# Reading an antibody's interface with a cytochrome c5 family protein

The antibody covers a mostly helical surface of a cytochrome c5 family protein from Verrucomicrobiales. Its heavy chain lies over a short loop and the helix that follows, while its light chain reaches another helix rich in charged side chains.

Target sequence: MKFTFVVCLTLVSCQPEKESEASSTSEEKSSPAHPWDWEPTDSALVKGKQIYLAECAGCHNEGEEGAPALTKSKEWTKRSEQGLTILYDHAINGFNGPDGEMPARGGTPSLTDEEVKIAVRFIVESAK

Starting antibody variable domains: VH: EVQLQQSGAELVRPGALVKLSCKASGFTFTGYSMHWVKQRPEQGLELIGWINPGTGNTIYDPKFQDKASITADTSSNTAYLQLSSLTSEDTAVYYCARNYGISLGYWGQGTTLTVSS VL: DIKMTQSPSSMSASLGESVTITCKASRDVIKDLSWYQQKPWKSPKTLIYYSNKLFDGVPSRFSGSGSGQDYSLTISSLESDDTATYYCLQTFYTPYTFGSGTKLELK

Co-folded model of the target and the binder:
């Protein structure tokens, strides 16, 4: 209920009104609400998104079990700068990092190396 | 500054084994992949394979899978290329290269291997 | 293996001209394509990564473009120092494969 009383505080009516106008909104020109809502036009990235949503999103959308959240764009930029080769190796073969374990192929052994790579590329491109 | 210092030229007999080295400095060795590239005289470039020194994982071009062995020593920041059962077809310059993103970014100076009877 | 068809195999051009070298992959390599310059008796030098991004210290007269299967390297305002062999490399499919090279000579 802590949420409710905060709202009631702002409803103190007569304060109201006024004044400030600044409506803001220079959101990045129609960016999707979340990186996983982004609609790529490249056919490989479209397929990468499908694989990401099916196999990777449970841990990476919001950062479960120590996984870096897809919304952490600076962190993904840093990881990709070390090398996409290293990101691919970790995703394909699994990785035990200081923040937790990433299972090989996101826990889906039937994914091919190329399917894993295009899912990783979707992550990197969506986070930009 | 990123530097890759390769071992000196080698002159060896057919059937021998040789181990070439690539000593890295100026970056965190375990954070980048190290690649080996072959260039025969007057020929193009062929990628032999690479290692992730942080995990020890290796990937080889199948053409080199029975010829080459790539290792890394994280205590000395050195990657190695071992070539076995040498023939005249192994006479080449061998380069090491560190990745940059998804490409090869920084290159060693090359090591000339001559296999001669 | 992914075949990289690089064209032309050799070419001559004059100082100050603009030239374009092409590289066609047998499958979509999703911009995992890079360009290298090699002068005689020297190690290769990285020019372009991720299809169109300039590597540090490379003059802006070098530029890359392309996506999917079709990629190109353009060198504008040729200088004598540009005499070299140029290679493309795809790094999406294992094994990584180089193009066969383009030897550029200045007249």

Numbering runs sequentially along each chain, without a standard antibody scheme. Antibody residues are labelled heavy-chain or light-chain, and all others belong to the target. The structures are computed, and every effect on binding is an estimate that no experiment has checked. Each step edits the best design so far, called the reference, and is compared with it.

## Heavy-chain contacts from L84 to D89

Heavy-chain T55, in CDR-H2, hydrogen-bonds to D89. What does T55H do?

The modelled interface deteriorates sharply, and the antibody can no longer be placed with confidence. With no reliable contacts to inspect, one can only suggest that an imidazole ring fits poorly where a compact hydroxyl meets the carboxylate.

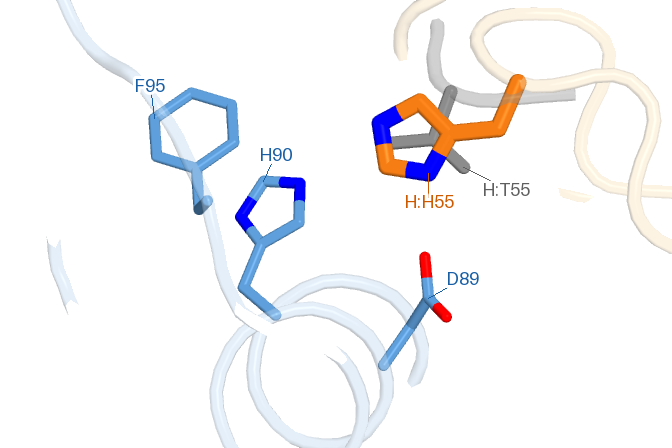
Heavy-chain T55H is shown near D89, H90 and F95, with the old side chain gray, the new one orange and target residues blue. The close-ups each come from a single predicted structure, whose polar contacts are dashed; the description keeps to bonds found in a majority of the models.

Heavy-chain G101, in CDR-H3, makes a backbone-to-backbone hydrogen bond with L84. How does G101F fare?

The modelled interface improves, and G101F enters the reference. The phenylalanine rests against L84, and backbone bonding extends to T85, although heavy-chain N52 loses touch with I86. The ring probably helps by covering nonpolar surface that glycine cannot reach.

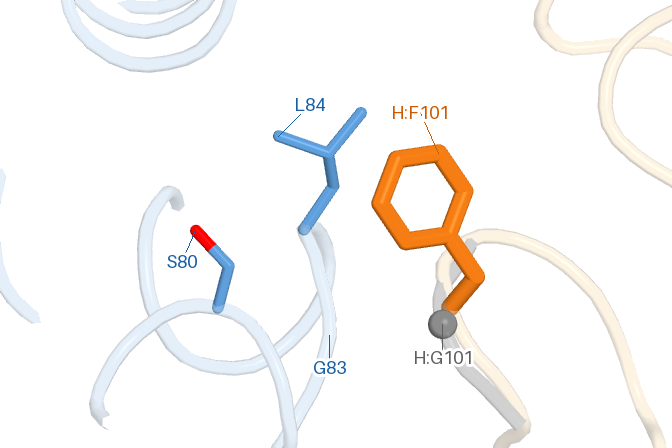
Heavy-chain G101F is shown beside S80, G83 and L84.

Heavy-chain H35, in CDR-H1, only grazes T85. What follows from H35Y?

A large deterioration follows, leaving no dependable model of the complex. The faint original contact does not explain this. Position 35 usually faces inward beneath the binding loops, so tyrosine may disturb their support.

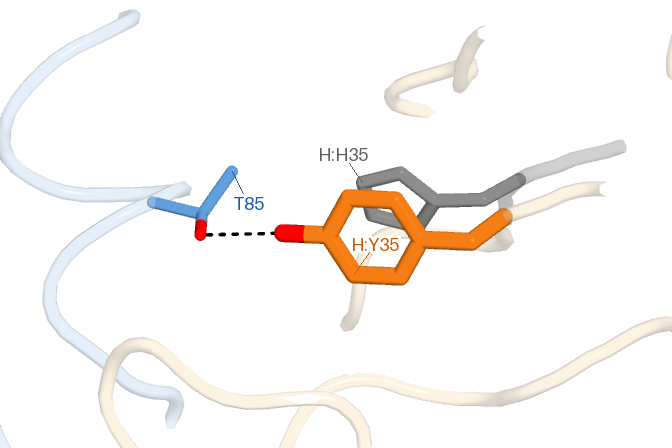
Heavy-chain H35Y is shown with T85.

Heavy-chain F101 lies against L84 and bonds to the backbone there and at T85. Light-chain I30, in CDR-L1, touches A44 and R121, hydrogen-bonding to the latter through its backbone. What happens with heavy-chain F101K + light-chain I30L?

The modelled interface deteriorates severely, and the binding orientation becomes uncertain. A charge beside nonpolar L84 is a plausible cause, but the paired edits cannot be judged separately.

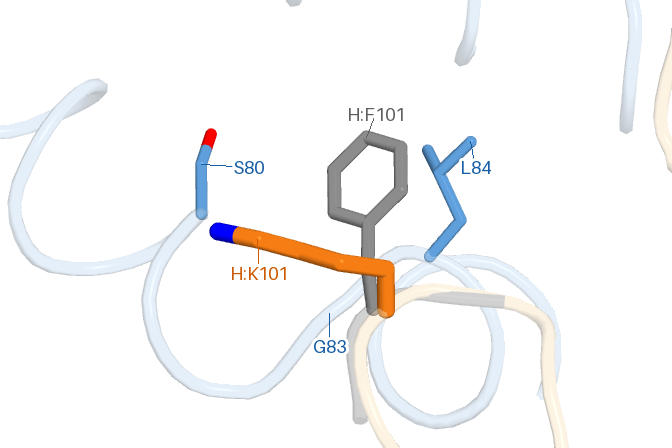
Heavy-chain F101K is shown near S80, G83 and L84.

## The charged helix and the Q82 loop

Light-chain Y50, in CDR-L2, leans on R121 and hydrogen-bonds to E125, while light-chain T94, in CDR-L3, brushes K117. What is the effect of Y50F + T94D?

The modelled interface improves, so both edits are carried forward. Light-chain F50 keeps the R121 contact but gives up the E125 bond, and light-chain D94 forms a salt bridge with K117. The charge pairing could account for the gain, though neither edit is tested alone.

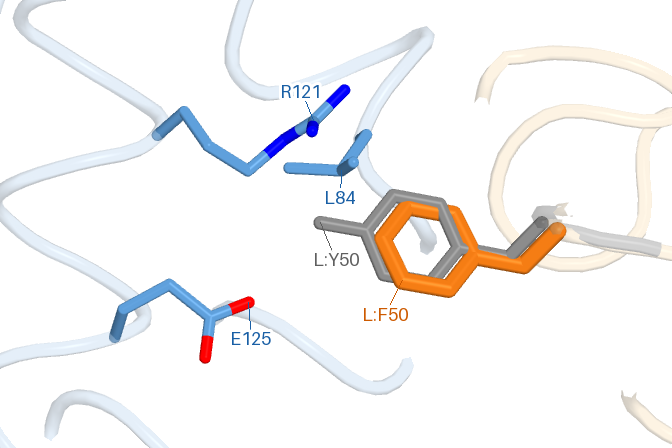
Light-chain Y50F is shown with L84, R121 and E125.

Heavy-chain N99, in CDR-H3, hydrogen-bonds to the Q82 backbone and touches T85. Where does N99E lead?

It leads to a deterioration of the modelled interface. The glutamate abandons Q82, touches G83 and T85, and bonds to L84 and T85. Other contacts appear nearby, but heavy-chain F101 loses its contact and backbone bond with L84, and heavy-chain N57 leaves N93. The longer, charged side chain may be competing with an arrangement that already fits.

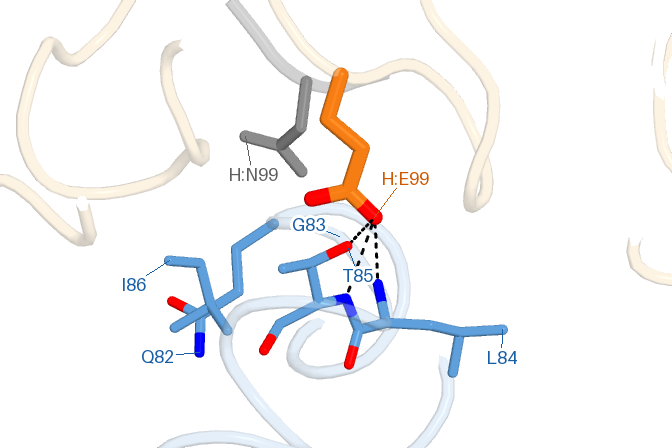
Heavy-chain N99E is shown along the target segment from Q82 to I86.

Light-chain I30 still touches A44 and R121 and bonds to R121 through its backbone. How does the interface respond to I30S?

The modelled interface is essentially unchanged, and the reference keeps isoleucine. Serine retains only the backbone bond, suggesting that the lost nonpolar contacts contribute little.

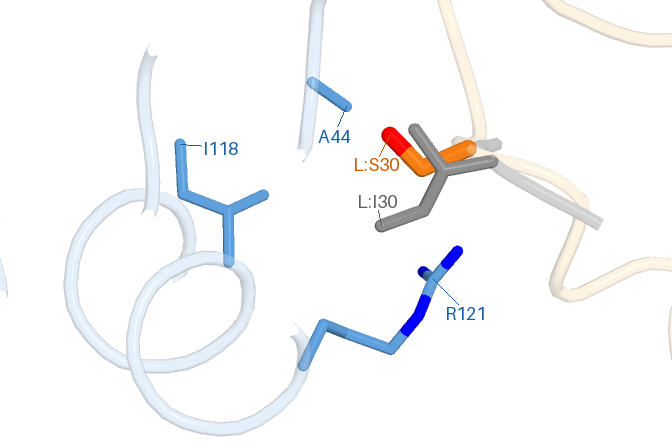
Light-chain I30S is shown near A44, I118 and R121.

Light-chain D32, in CDR-L1, hydrogen-bonds to Y88 and forms a salt bridge with R121. What does D32E bring?

It improves the modelled interface and joins the reference. Glutamate preserves both interactions and also nestles against Y88, while heavy-chain N52 replaces heavy-chain W50 in close contact with D89. The extra methylene probably adds contact with the ring while keeping the charge within reach of R121.

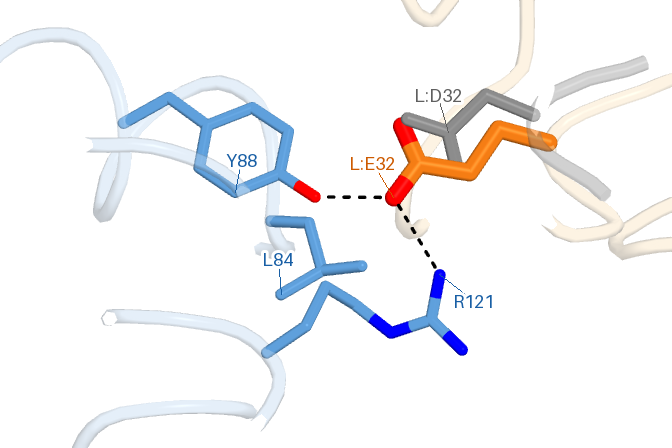
Light-chain D32E is shown with L84, Y88 and R121.

Heavy-chain Y32, in CDR-H1, rests against Q82, whose backbone bonds to heavy-chain N99. How does Y32E + N99E compare?

The modelled interface deteriorates. Heavy-chain E32 still touches Q82, but heavy-chain E99 again shifts toward L84 and T85, and heavy-chain F101 again loses its backbone bond with L84. The resemblance to N99E alone points to that edit, leaving the effect of Y32E unresolved.

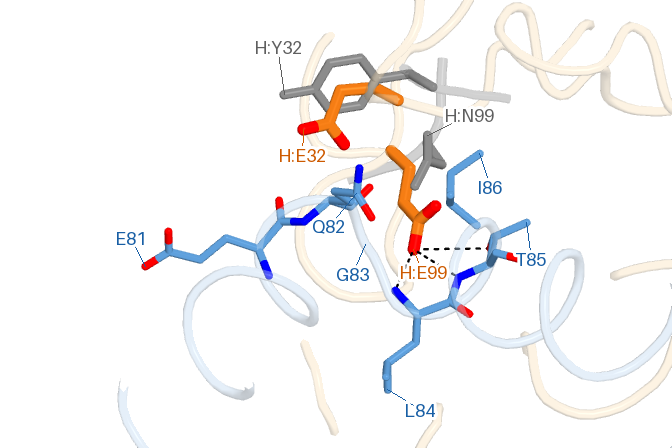
Heavy-chain Y32E + N99E is shown beside the target segment from E81 to I86.

## The rim of the interface

Heavy-chain G31, in CDR-H1, makes only glancing contact with Q82 and I86. What comes of G31L?

The modelled interface holds level, and the edit is not kept. Leucine lies against Q82 and bonds to it through its backbone, while heavy-chain N52 sits less snugly against D89. These changes may offset each other, or polar Q82 may offer leucine little.

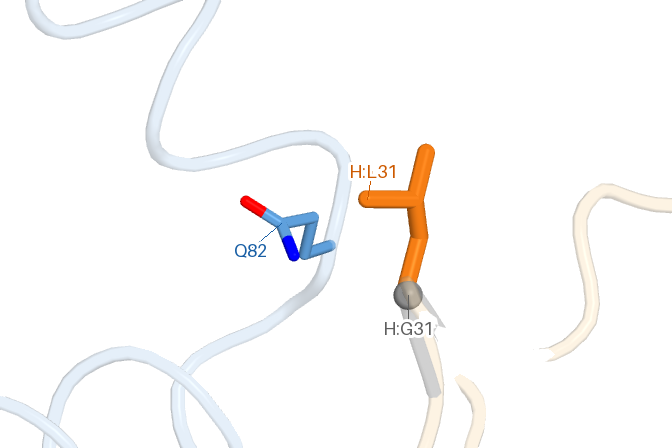
Heavy-chain G31L is shown next to Q82.

Light-chain T91, in CDR-L3, has no persistent target contact, and heavy-chain G31 still skims Q82 and I86. What about heavy-chain G31L + light-chain T91S?

Again the modelled interface hardly changes, and the reference stands. The leucine behaves as before, and the serine finds no steady partner. Removing a methyl group that does not engage the target apparently matters little.

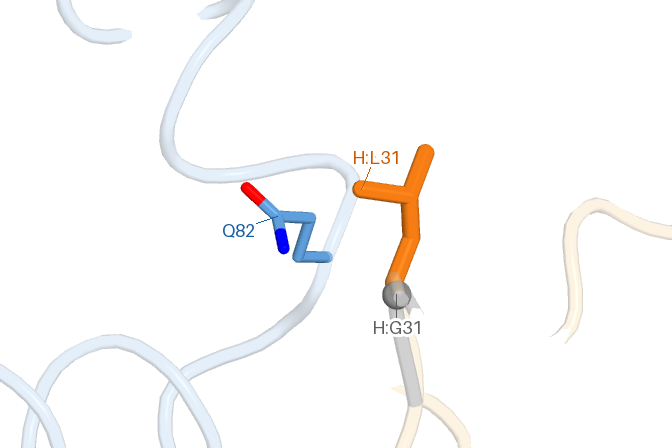
Heavy-chain G31L is shown with Q82, as modelled in the paired edit.

Light-chain D28, in CDR-L1, lightly touches A44. What does the charge reversal D28K do?

It leaves the modelled interface about the same and is not adopted. Lysine merely brushes S43, so this position seems too peripheral for its charge to count.

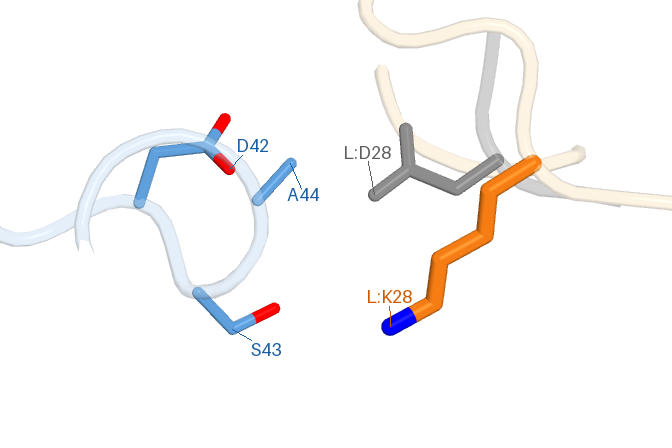
Light-chain D28K is shown near D42, S43 and A44.

## Aromatic side chains and the D89 contacts

Light-chain F92, in CDR-L3, lies across E114, K117 and I118, and its backbone bonds to K117. How does F92L fare?

The modelled interface deteriorates. Leucine keeps the K117 interactions but loses E114 and I118, and heavy-chain N52 loosens against D89. A broad ring probably spans this helix face better than a shorter, branched side chain.

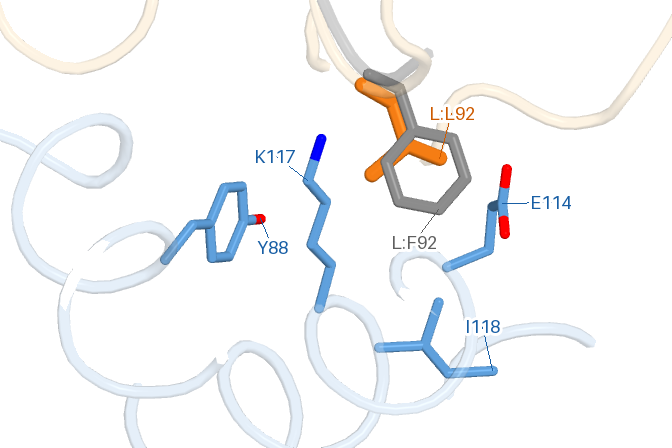
Light-chain F92L is shown with Y88, E114, K117 and I118.

Heavy-chain F101 covers G83 and L84, with backbone bonds to L84 and T85. What results from F101Y?

No appreciable change appears in the modelled interface, so phenylalanine stays. Tyrosine reproduces those contacts, and heavy-chain G31 gains a backbone bond to Q82. The shared ring seems to be what matters, since the hydroxyl gains no target partner.

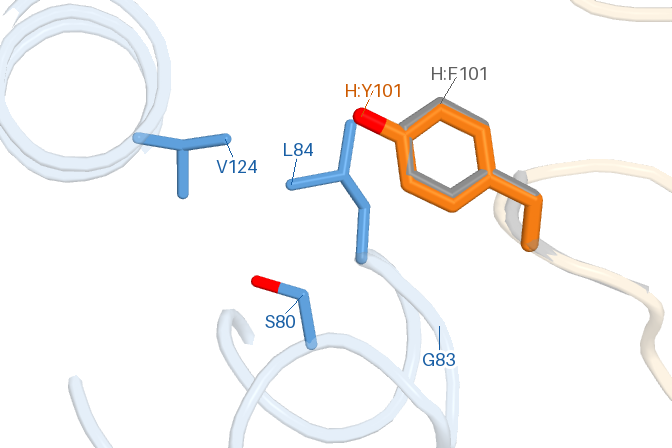
Heavy-chain F101Y is shown near S80, G83, L84 and V124.

Heavy-chain N52, in CDR-H2, touches and hydrogen-bonds to D89, while light-chain Y93, in CDR-L3, rests against E114. What follows from heavy-chain N52Y + light-chain Y93L?

The modelled interface deteriorates greatly. Heavy-chain Y52 touches I86 and D89 without the hydrogen bond. Heavy-chain T55 also loses its D89 bond, and heavy-chain Y32 and N99 release Q82. Light-chain L93 keeps its E114 contact, and light-chain R27 gains a salt bridge there. The losses suggest that the bulky tyrosine displaces the heavy chain, although neither edit is isolated.

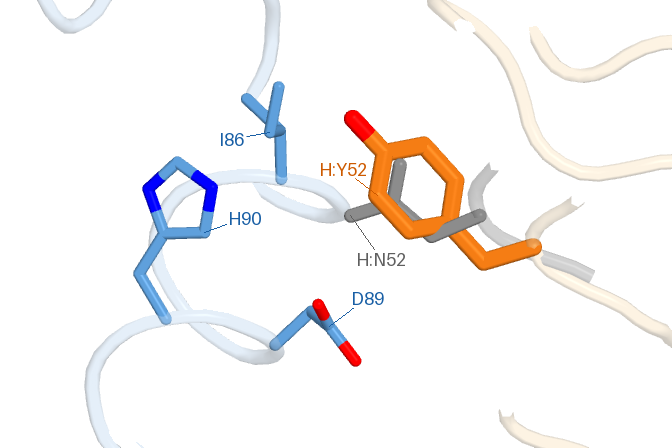
Heavy-chain N52Y is shown with I86, D89 and H90.

## What this surface asks of a binder

The best design overall carries heavy-chain G101F and light-chain D32E + Y50F + T94D. Its modelled interface is greatly improved over the start and is predicted with confidence.

Final sequences: VH: EVQLQQSGAELVRPGALVKLSCKASGFTFTGYSMHWVKQRPEQGLELIGWINPGTGNTIYDPKFQDKASITADTSSNTAYLQLSSLTSEDTAVYYCARNYFISLGYWGQGTTLTVSS VL: DIKMTQSPSSMSASLGESVTITCKASRDVIKELSWYQQKPWKSPKTLIYFSNKLFDGVPSRFSGSGSGQDYSLTISSLESDDTATYYCLQTFYDPYTFGSGTKLELK

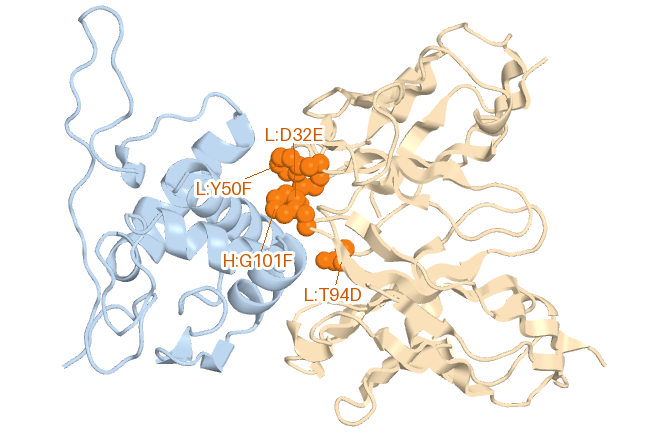
The whole final complex is shown with the target pale blue, the antibody pale orange and side chains that differ from the start as orange spheres.

Around Q82 to T85, the predictions favor phenylalanine or tyrosine at heavy-chain 101, covering L84 while bonding to the target backbone, and asparagine at heavy-chain 99. At D89, they favor retaining the compact hydrogen-bond donors heavy-chain N52, T55 and N57.

On the charged helix, they favor glutamate at light-chain 32 for Y88 and R121, and phenylalanine at light-chain 92 across E114, K117 and I118. Light-chain F50 against R121 and D94 opposite K117 are supported as a pair. The edits at light-chain 28 and 91 and heavy-chain 31 make little predicted difference, as does serine at light-chain 30.

The models argue against larger rings at heavy-chain 35 and 55, glutamate at heavy-chain 99 and leucine at light-chain 92. Lysine at heavy-chain 101 and tyrosine at heavy-chain 52 are also suspect, though only from paired edits. Overall, the predictions favor added contact that leaves the existing hydrogen bonds to L84 and D89 intact.